The target was small ribosomal subunit protein bS18c.

Target sequence: MNKSRRSSRRRSPSIRSHESIDYKNTTLLRRFVSEQGKILSRRMNRLTSKQQRLVATAVKRARILALLPFSNNEN

Starting antibody Fv, with its heavy chain (HC) and light chain (LC) each numbered sequentially: VH: QVQLVQSGAEVKKPGASVKVSCKASGYTFTEALINWVRQAPGQGLEWIGWILIEDGYTKYNEKFKGRVTMTRDTSISTAYMELSRLRSDDTAVYYCATSYIEGDSLKEYWGQGTLVTVSS VL: DIQMTQSPSSLSASVGDRVTITCKASQNIGSWLAWFQQKPGKAPKALIYSASTLYSGVPSRFSGSGSGTDFTLTISSLQPEDFATYYCQQQLNGIITFGQGTKLEIK

Computed backbone of the complex, before any changes:
């Protein structure tokens, strides 16, 4: 039974209070992007509406700078 | 309609500086990155650097570090590139190019170019 | 310090021909490669980004392929307006380097 596992893993905040959403912080941004390169939905990312907008903006800037890939449009 | 309009041609003496402007319209200027690229007569394209408009962060080609400064004025949607201590091999057409994302697609548009001639 | 080498430096072809231009990077750049077209006296025009994605409005006769170090631009059936100089561009980690260009001339 993994009741304890769900409780301890699921409750971590998606973005800690000291983390800044920044286009140069690709380690952070990759947590919010799928393997196909798509920005995950706000619900999947467990973000506030403000956080999701900041992530989307930062990901777009990172793509322009070739720090993150563009999404794969095959699907 | 996206448009980048650059300042006019300039003639400079060695040792002088030049500041080329690039006025943008038809898109949200602050969402974009502006590249500066030059082309000497009969030669290929050479990257000078870029500026990320929202925060003014810049990256320069090492060849130009110490001689180039890129700035912008968001109130008039204009980017600038200043090259100092000019020499004859700086004679080139200087282009600005804007890159931004609309939806999931990259957009890129180029200015008309600015000829800078450096002669004694 | 990434160098981009295009082949050939120039070529001649006829309208309707299939043309392939190659670009080789001095190190692995993933898929961070773009292609540009330039006609004499004009600014470059972007054709392809991320190695294979066409910019909006670029005719489907243009295609790009490759990853790592070896990249190709293909024009499946040349049109009169395709005679130009073509440049590849890498942008790994925000550093940009152009290839030396490939001049495509009418035969």
């Amino acid at each position: 039974m993994n009741k304890s596992r769900r409780s301890s893993r699921r409750r971590s905040p998606s973005i800690r209070s000291h983390e800044s959403i920044d286009y140069k912080n690709t380690t952070l941004l990759r947590r919010f992007v799928s393997e196909q390169g798509k920005i995950l939905s706000r619900r999947m990312n467990r973000l506030t509406s403000k956080q999701q907008r900041l992530v989307a903006t930062a990901v777009k800037r990172a793509r322009i700078l070739a720090l993150l890939p563009f999404s794969n449009n095959e699907n | 309609q996206v448009q980048l309009v650059q300042s006019g041609a300039e003639v400079k003496k060695p040792g002088a500086s030049v500041k080329v402007s690039c006025k943008a319209s038809g898109y949200t200027f602050t969402e974009a990155l502006i590249n500066w690229v030059r082309q000497a007569p009969g030669q290929g394209l050479e990257w000078i650097g870029w500026i990320l408009i929202e925060d003014g962060y810049t990256k320069y080609n090492e060849k130009f570090k110490g001689r180039v400064t890129m700035t912008r004025d968001t109130s008039i949607s204009t980017a600038y590139m200043e090259l100092s201590r000019l020499r004859s091999d700086d004679t080139a057409v200087y282009y600005c190019a804007t890159s931004y994302i609309e939806g999931d697609s990259l957009k890129e548009y180029w200015g008309q170019g600015t000829l800078v001639t450096v002669s004694s | 310090d990434i160098q981009m080498t295009q082949s050939p430096s120039s070529l001649s072809a006829s309208v309707g021909d299939r043309v392939t231009i190659t670009c080789k990077a001095s190190q692995n750049i993933g898929s961070w490669l773009a292609w540009f077209q330039q006609k004499p006296g004009k600014a470059p025009k972007a054709l392809i980004y991320s190695a294979s994605t066409l910019y909006s409005g670029v005719p489907s006769r243009f295609s790009g392929s490759g990853s790592g170090t070896d990249f190709t631009l293909t024009i499946s059936s040349l049109q009169p307006e395709d005679f130009a100089t073509y440049y590849c561009q890498q942008q790994l980690n925000g550093i940009i380097t152009f290839g030396q260009g490939t001049k495509l001339e009418i035969k």

All structures and changes in binding described here were computed predictions, not measurements.

Adding HC Y100R to the starting design was predicted to weaken binding. The original tyrosine, in CDR-H3, only grazed target I64, yet with arginine in its place the antibody could not be positioned reliably on the target. So slight a contact did not explain the loss, although the ring may have helped to shape the loop. The replacement was dropped.

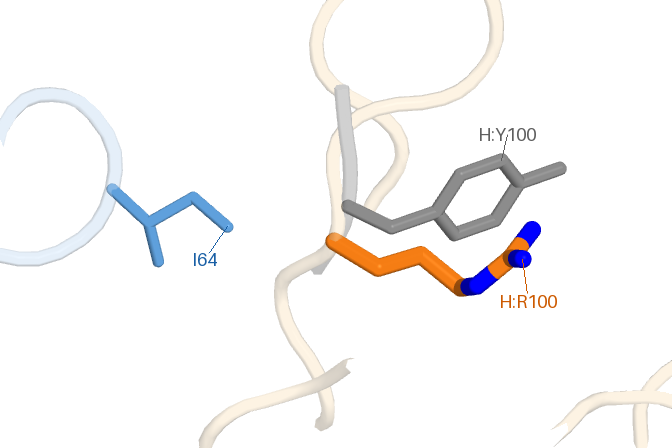
HC Y100R near target I64, with the old side chain in gray, the new one in orange and the target in blue. Here and below, any dashes link polar atoms that lie close in one sampled model; only those that persist from model to model count as bonds in the text.

The variant with LC W32Y and LC Q91K was expected to bind about as well as the starting design, which remained the best design so far. In CDR-L1, tryptophan had rested against target A66, L68 and P69, whereas the smaller tyrosine reached only A66. In CDR-L3, lysine kept the glutamine's hydrogen bond to the backbone of target I64 but lost its packing on A66. The pair thus gave up some contact at no evident cost.

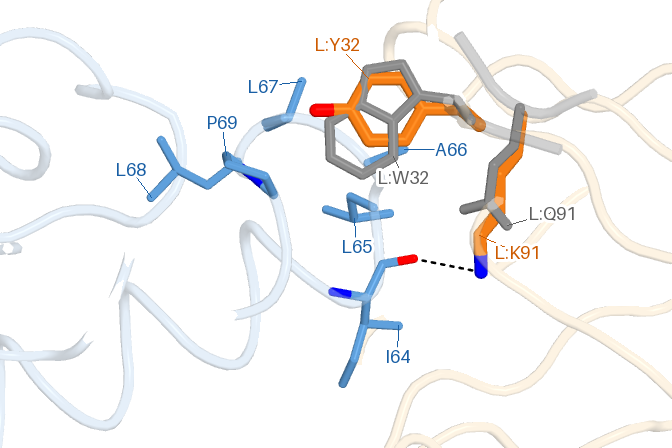
LC W32Y and LC Q91K beside the target stretch from I64 to P69.

With HC S99V introduced, the predicted affinity held roughly steady. The serine in CDR-H3 had scarcely reached target I64, while valine packed against it, and LC W32 picked up a contact with target F70. Valine was a natural nonpolar partner for isoleucine, but the extra packing brought no clear benefit and the serine was retained.

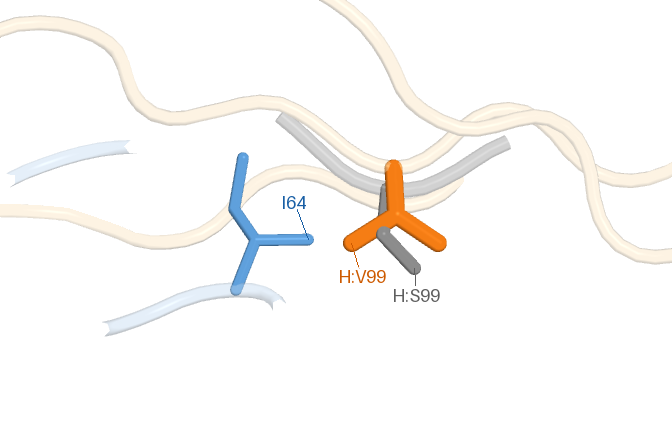
HC S99V next to target I64.

Making the replacements HC Y100L and LC Y49F together was predicted to weaken binding greatly, and neither was kept. HC Y100 had only brushed target I64, while LC Y49, a framework residue, had lain against target F70. The variant gave no dependable model of the complex, and the two effects could not be separated. Still, both variants lacking HC Y100 had fared poorly, which suggested a structural role for that tyrosine.

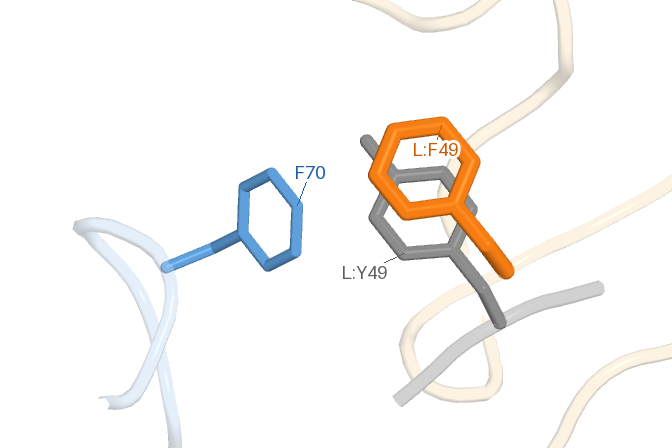
LC Y49F beside target F70.

The variant carrying HC L33Y and HC L52F was expected to bind less tightly than the starting design. The CDR-H1 leucine at 33 had packed against target I64 and L65, and the CDR-H2 leucine at 52 against target Y23. With two aromatic rings in their places, the binding arrangement became uncertain. Crowding was a plausible cause, though it could not be pinned on either ring, and the pair was discarded.

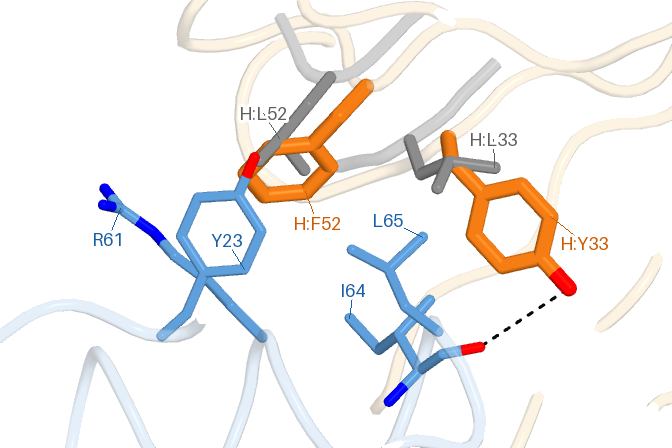
HC L33Y and HC L52F with target Y23, R61, I64 and L65.

With HC L33A and LC Q91S introduced, the computed affinity rose. Both new side chains were smaller and made less contact: alanine only skimmed target I64 and L65, where leucine had packed, and serine lost the glutamine's hydrogen bond to the I64 backbone and most of its contact with target A66. Elsewhere, however, HC L52 now reached target L65, and HC D55 packed against target Y23 and hydrogen-bonded to it. Trimming one or both positions may have let CDR-H2 settle closer. This variant became the best design so far.

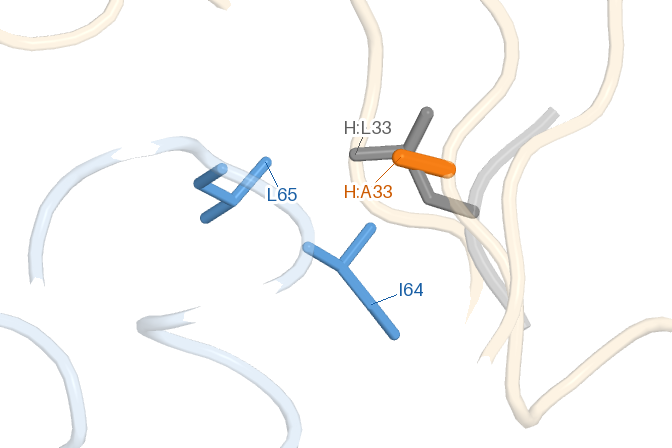
HC L33A beside target I64 and L65.

Adding HC D55N to that design was predicted to make binding weaker. Asparagine is about the size of aspartate but uncharged, and it lost the hydrogen bond and nearly all the packing with target Y23. HC Y57 gained a contact with Y23, while HC L52 lost its contact with target L65. The carboxylate was probably the better acceptor for the tyrosine hydroxyl, and the aspartate stayed.

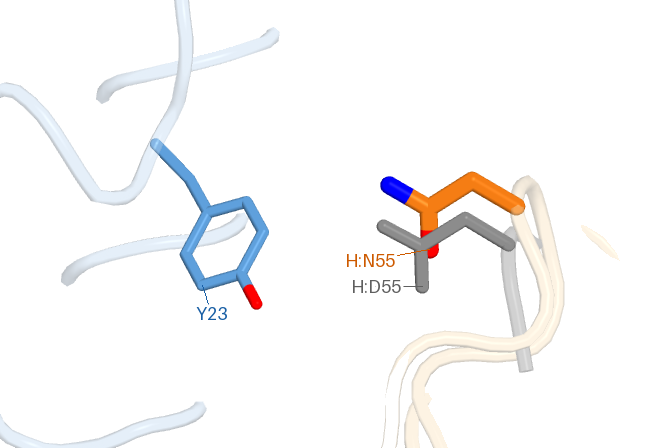
HC D55N next to target Y23.

The LC N93R variant was expected to bind much as the best design so far did. Asparagine and arginine alike made only glancing contact with target A66 and L67 from this CDR-L3 position. The longer, positively charged side chain found no new partner and was not carried forward.

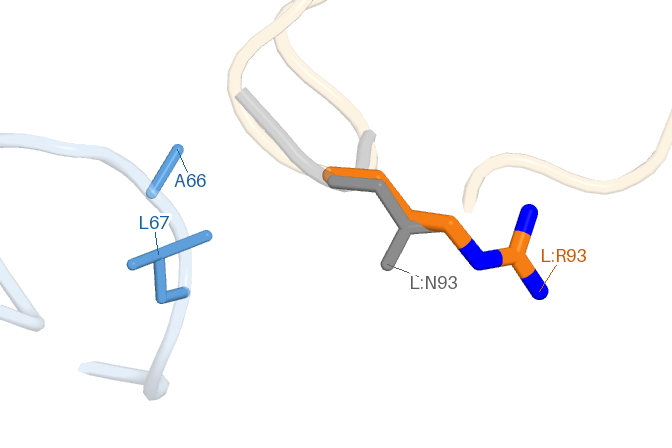
LC N93R near target A66 and L67.

With HC D55E in place, the modelled affinity was essentially unchanged. The longer glutamate left target Y23 to pack against target R61 and form a salt bridge with it. R61 also gained a hydrogen bond from the HC T30 backbone and a contact with HC L52, while HC W50 reached Y23 and HC Y57 parted from target K24. Gains and losses apparently balanced, and the design kept its aspartate.

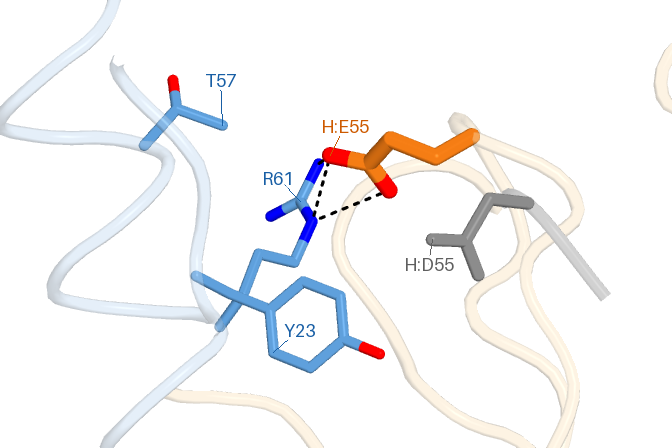
HC D55E with target Y23, T57 and R61.

Combining HC L52F with HC D55E was predicted to make binding much weaker. The contacts did not show why: phenylalanine kept the leucine's contacts with target Y23 and L65 and added R61, glutamate preserved the hydrogen bond and packing with Y23, and HC Y57 also met Y23. Since HC D55E alone had been tolerated, the likely cause was the phenylalanine, by itself or in combination, perhaps because its rigid ring strained the fit. Neither replacement was kept.

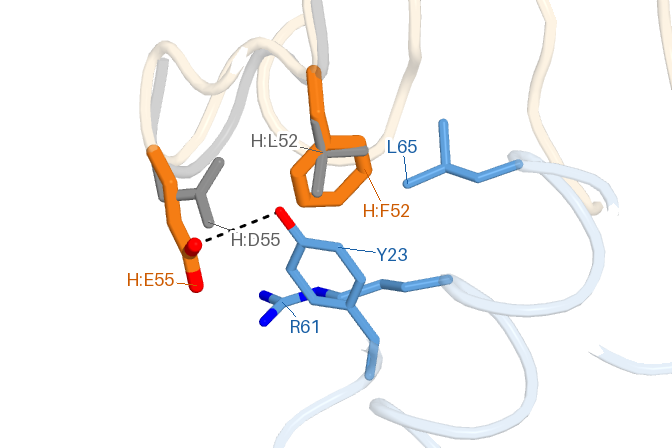
HC L52F and HC D55E with target Y23, R61 and L65.

The LC G94D variant was expected to bind far less tightly than the best design so far and was set aside. The CDR-L3 glycine had lightly touched target L65, A66 and L67, and with aspartate no trustworthy placement of the antibody emerged. Glycine allows close approach and unusual backbone angles, so aspartate may have distorted the loop or pushed a charge against nonpolar residues.

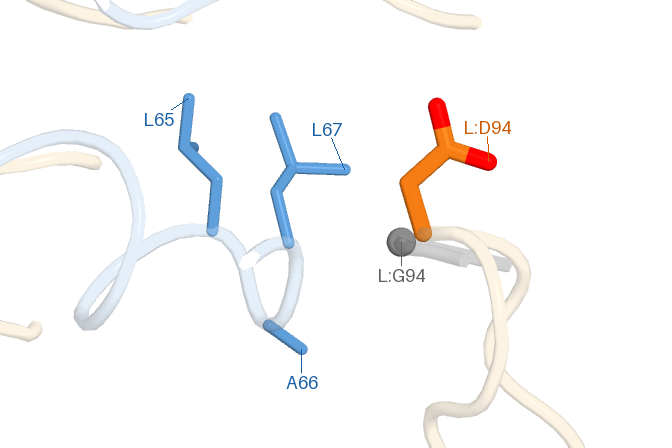
LC G94D, overlaid on the earlier design's pose, with target L65, A66 and L67.

With LC I96R introduced, the predicted affinity increased. The CDR-L3 isoleucine had made no lasting contact with the target, whereas arginine hydrogen-bonded to the backbone of target I64 and L65. LC G94 also formed a backbone-to-backbone hydrogen bond with target A66, and HC L52 packed against target R61. Even a hydrophobic stretch offers polar carbonyl groups, and arginine seemed to have the reach and the donors to use them. This variant became the best design so far.

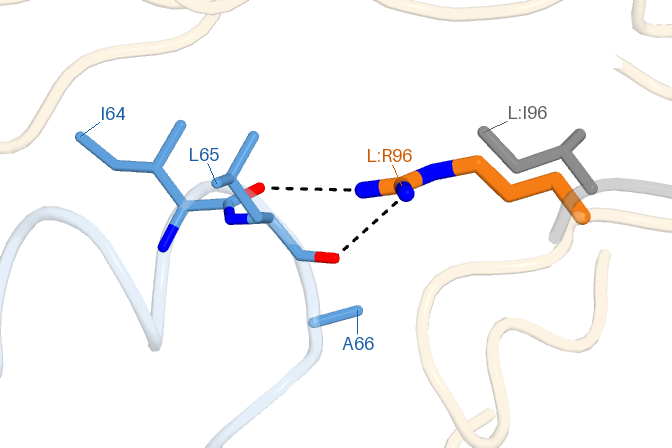
LC I96R beside target I64, L65 and A66.

Adding HC E54A and HC E108N was predicted to tighten binding. In CDR-H2, alanine gave up the glutamate's salt bridge with target R61 and hardly touched that residue. Position 108, in CDR-H3, had no steady contact with the target before or after. The contacts therefore did not explain the gain, and neither replacement could be credited alone, but the salt bridge was evidently dispensable here. Both were carried forward into the new best design so far.

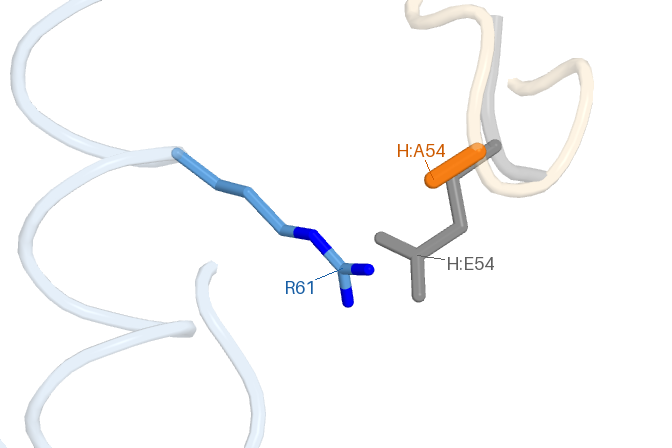
HC E54A next to target R61.

The variant with HC E31D and HC L106R was expected to bind less well than that design. At position 31 in CDR-H1, either acid merely brushed target I64. In CDR-H3, arginine kept the leucine's packing on target F70 and added a hydrogen bond to the backbone of target R63. Placing a positive charge near R63 may have cost more than the bond returned, though an effect of HC E31D could not be excluded. The pair was dropped.

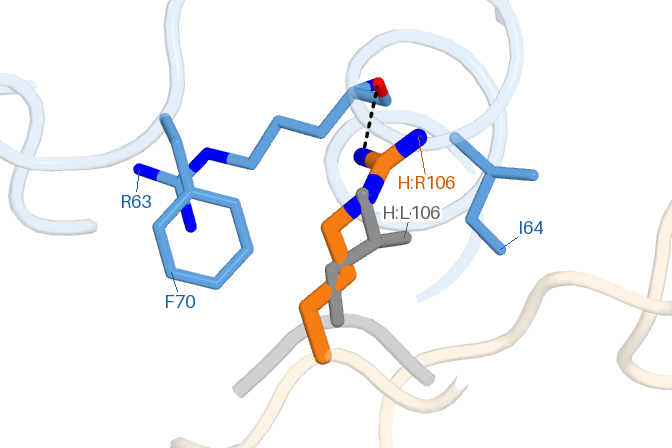
HC L106R with target R63, I64 and F70.

With HC L106W and LC N93V introduced, the computed affinity fell sharply. Tryptophan spread over target R63, I64 and F70, where leucine had packed only against F70, and valine was as marginal to target A66 and L67 as asparagine had been. The wider contact did not account for the loss, although the bulky ring might have disturbed CDR-H3, or valine the shape of CDR-L3. The best design so far was unchanged.

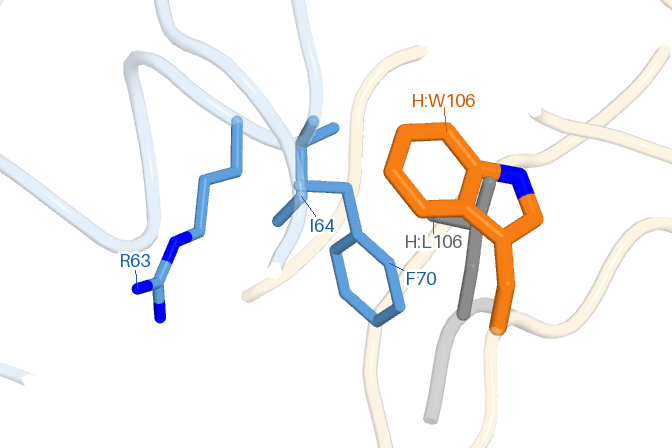
HC L106W with target R63, I64 and F70.

Introducing HC I101R and LC R96G was predicted to weaken binding severely, and both were rejected. The CDR-H3 isoleucine had nestled among target K60, R63, I64 and F70, and the LC arginine had bonded to the backbone of I64 and L65. Without them the complex could not be modelled with confidence. Glycine had no side chain to make those bonds, and arginine at HC 101 was plausibly repelled by K60 and R63, but the share of each was unknown.

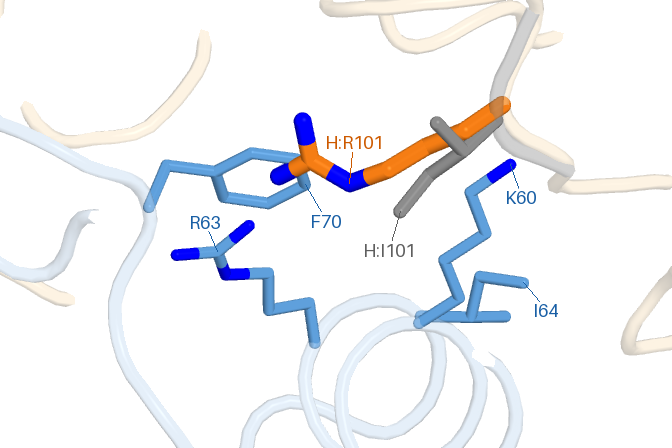
HC I101R, overlaid on the earlier design's pose, with target K60, R63, I64 and F70.

The variant bearing HC W50L and LC S91Y was expected to bind more weakly than the best design so far. Leucine in CDR-H2 still packed against target L65 as tryptophan had, now joined by HC Y57, and the new tyrosine pressed on target A66, which serine had only grazed. However, the hydrogen bonds from LC G94 to the A66 backbone and from LC R96 to the L65 backbone disappeared. The larger residue at LC 91 may have displaced CDR-L3, although the loss of the tryptophan could also have mattered. Neither replacement was retained.

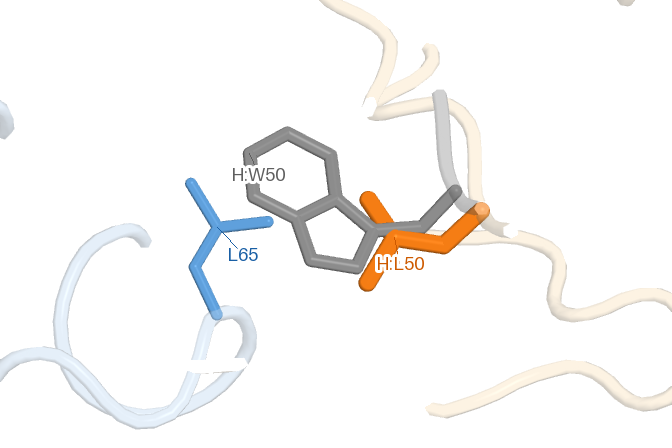
HC W50L beside target L65.

With HC D55N introduced again, now into the design containing LC R96, HC A54 and HC N108, the predicted affinity dropped steeply. Asparagine once more lost the hydrogen bond to target Y23 and barely met it. HC L52 parted from target L65, and LC G94 lost its backbone bond with target A66. New contacts of HC Y57, HC L106 and LC W32, with target Y23, I64 and L67 respectively, did not compensate. The aspartate was kept, and appeared to help seat both chains.

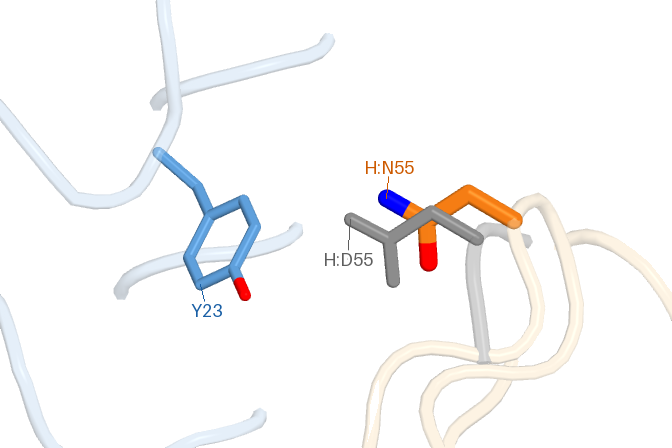
HC D55N shown with target Y23.

The best design overall carried HC L33A, HC E54A, HC E108N, LC Q91S and LC I96R. It was predicted to bind far better than the starting design, through a confidently modelled interface.

Final sequence: VH: QVQLVQSGAEVKKPGASVKVSCKASGYTFTEAAINWVRQAPGQGLEWIGWILIADGYTKYNEKFKGRVTMTRDTSISTAYMELSRLRSDDTAVYYCATSYIEGDSLKNYWGQGTLVTVSS VL: DIQMTQSPSSLSASVGDRVTITCKASQNIGSWLAWFQQKPGKAPKALIYSASTLYSGVPSRFSGSGSGTDFTLTISSLQPEDFATYYCQQSLNGIRTFGQGTKLEIK

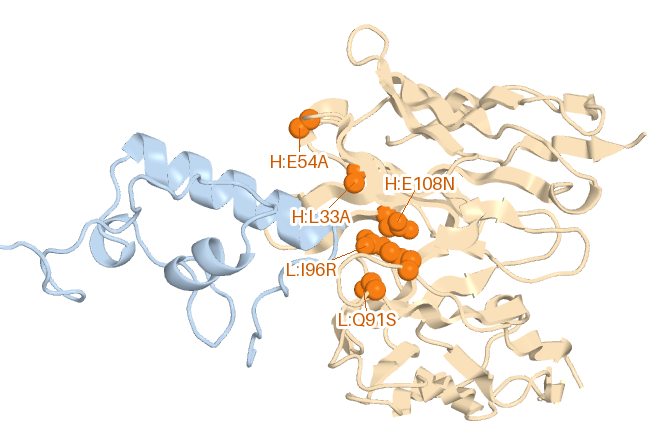
The whole final complex, with the target in pale blue, the binder in pale orange and the side chains that differ from the start as orange spheres.

The predictions favored a binder that covered the target's largely nonpolar stretch from I64 to F70 while hydrogen-bonding to its backbone. Aliphatic side chains at HC 101 and HC 106 met target F70, with HC I101 also spanning K60, R63 and I64. The aromatic HC W50 and LC Y49 covered target L65 and F70 respectively, and LC W32 lay over A66, L68 and P69. The backbone bonds came from a long donor, arginine, at LC 96 and from glycine at LC 94. Around target Y23, the preferred residues were leucine at HC 52 and an acid at HC 55, with HC Y57 resting on neighboring K24. Small residues at HC 33 and LC 91 were favored as a pair, as were neutral ones at HC 54 and HC 108.

The predictions argued against asparagine at HC 55, aspartate at LC 94 and replacing HC Y100. Less directly, because the evidence came from paired replacements, they also disfavored large rings at HC 33, HC 52, HC 106 and LC 91, and arginine at HC 101 or HC 106, near the target's basic residues. Extra packing or a salt bridge to target R61 did not in itself mean tighter predicted binding; the favored designs combined an uncrowded fit with hydrogen bonds to target Y23 and to the backbone from I64 to A66.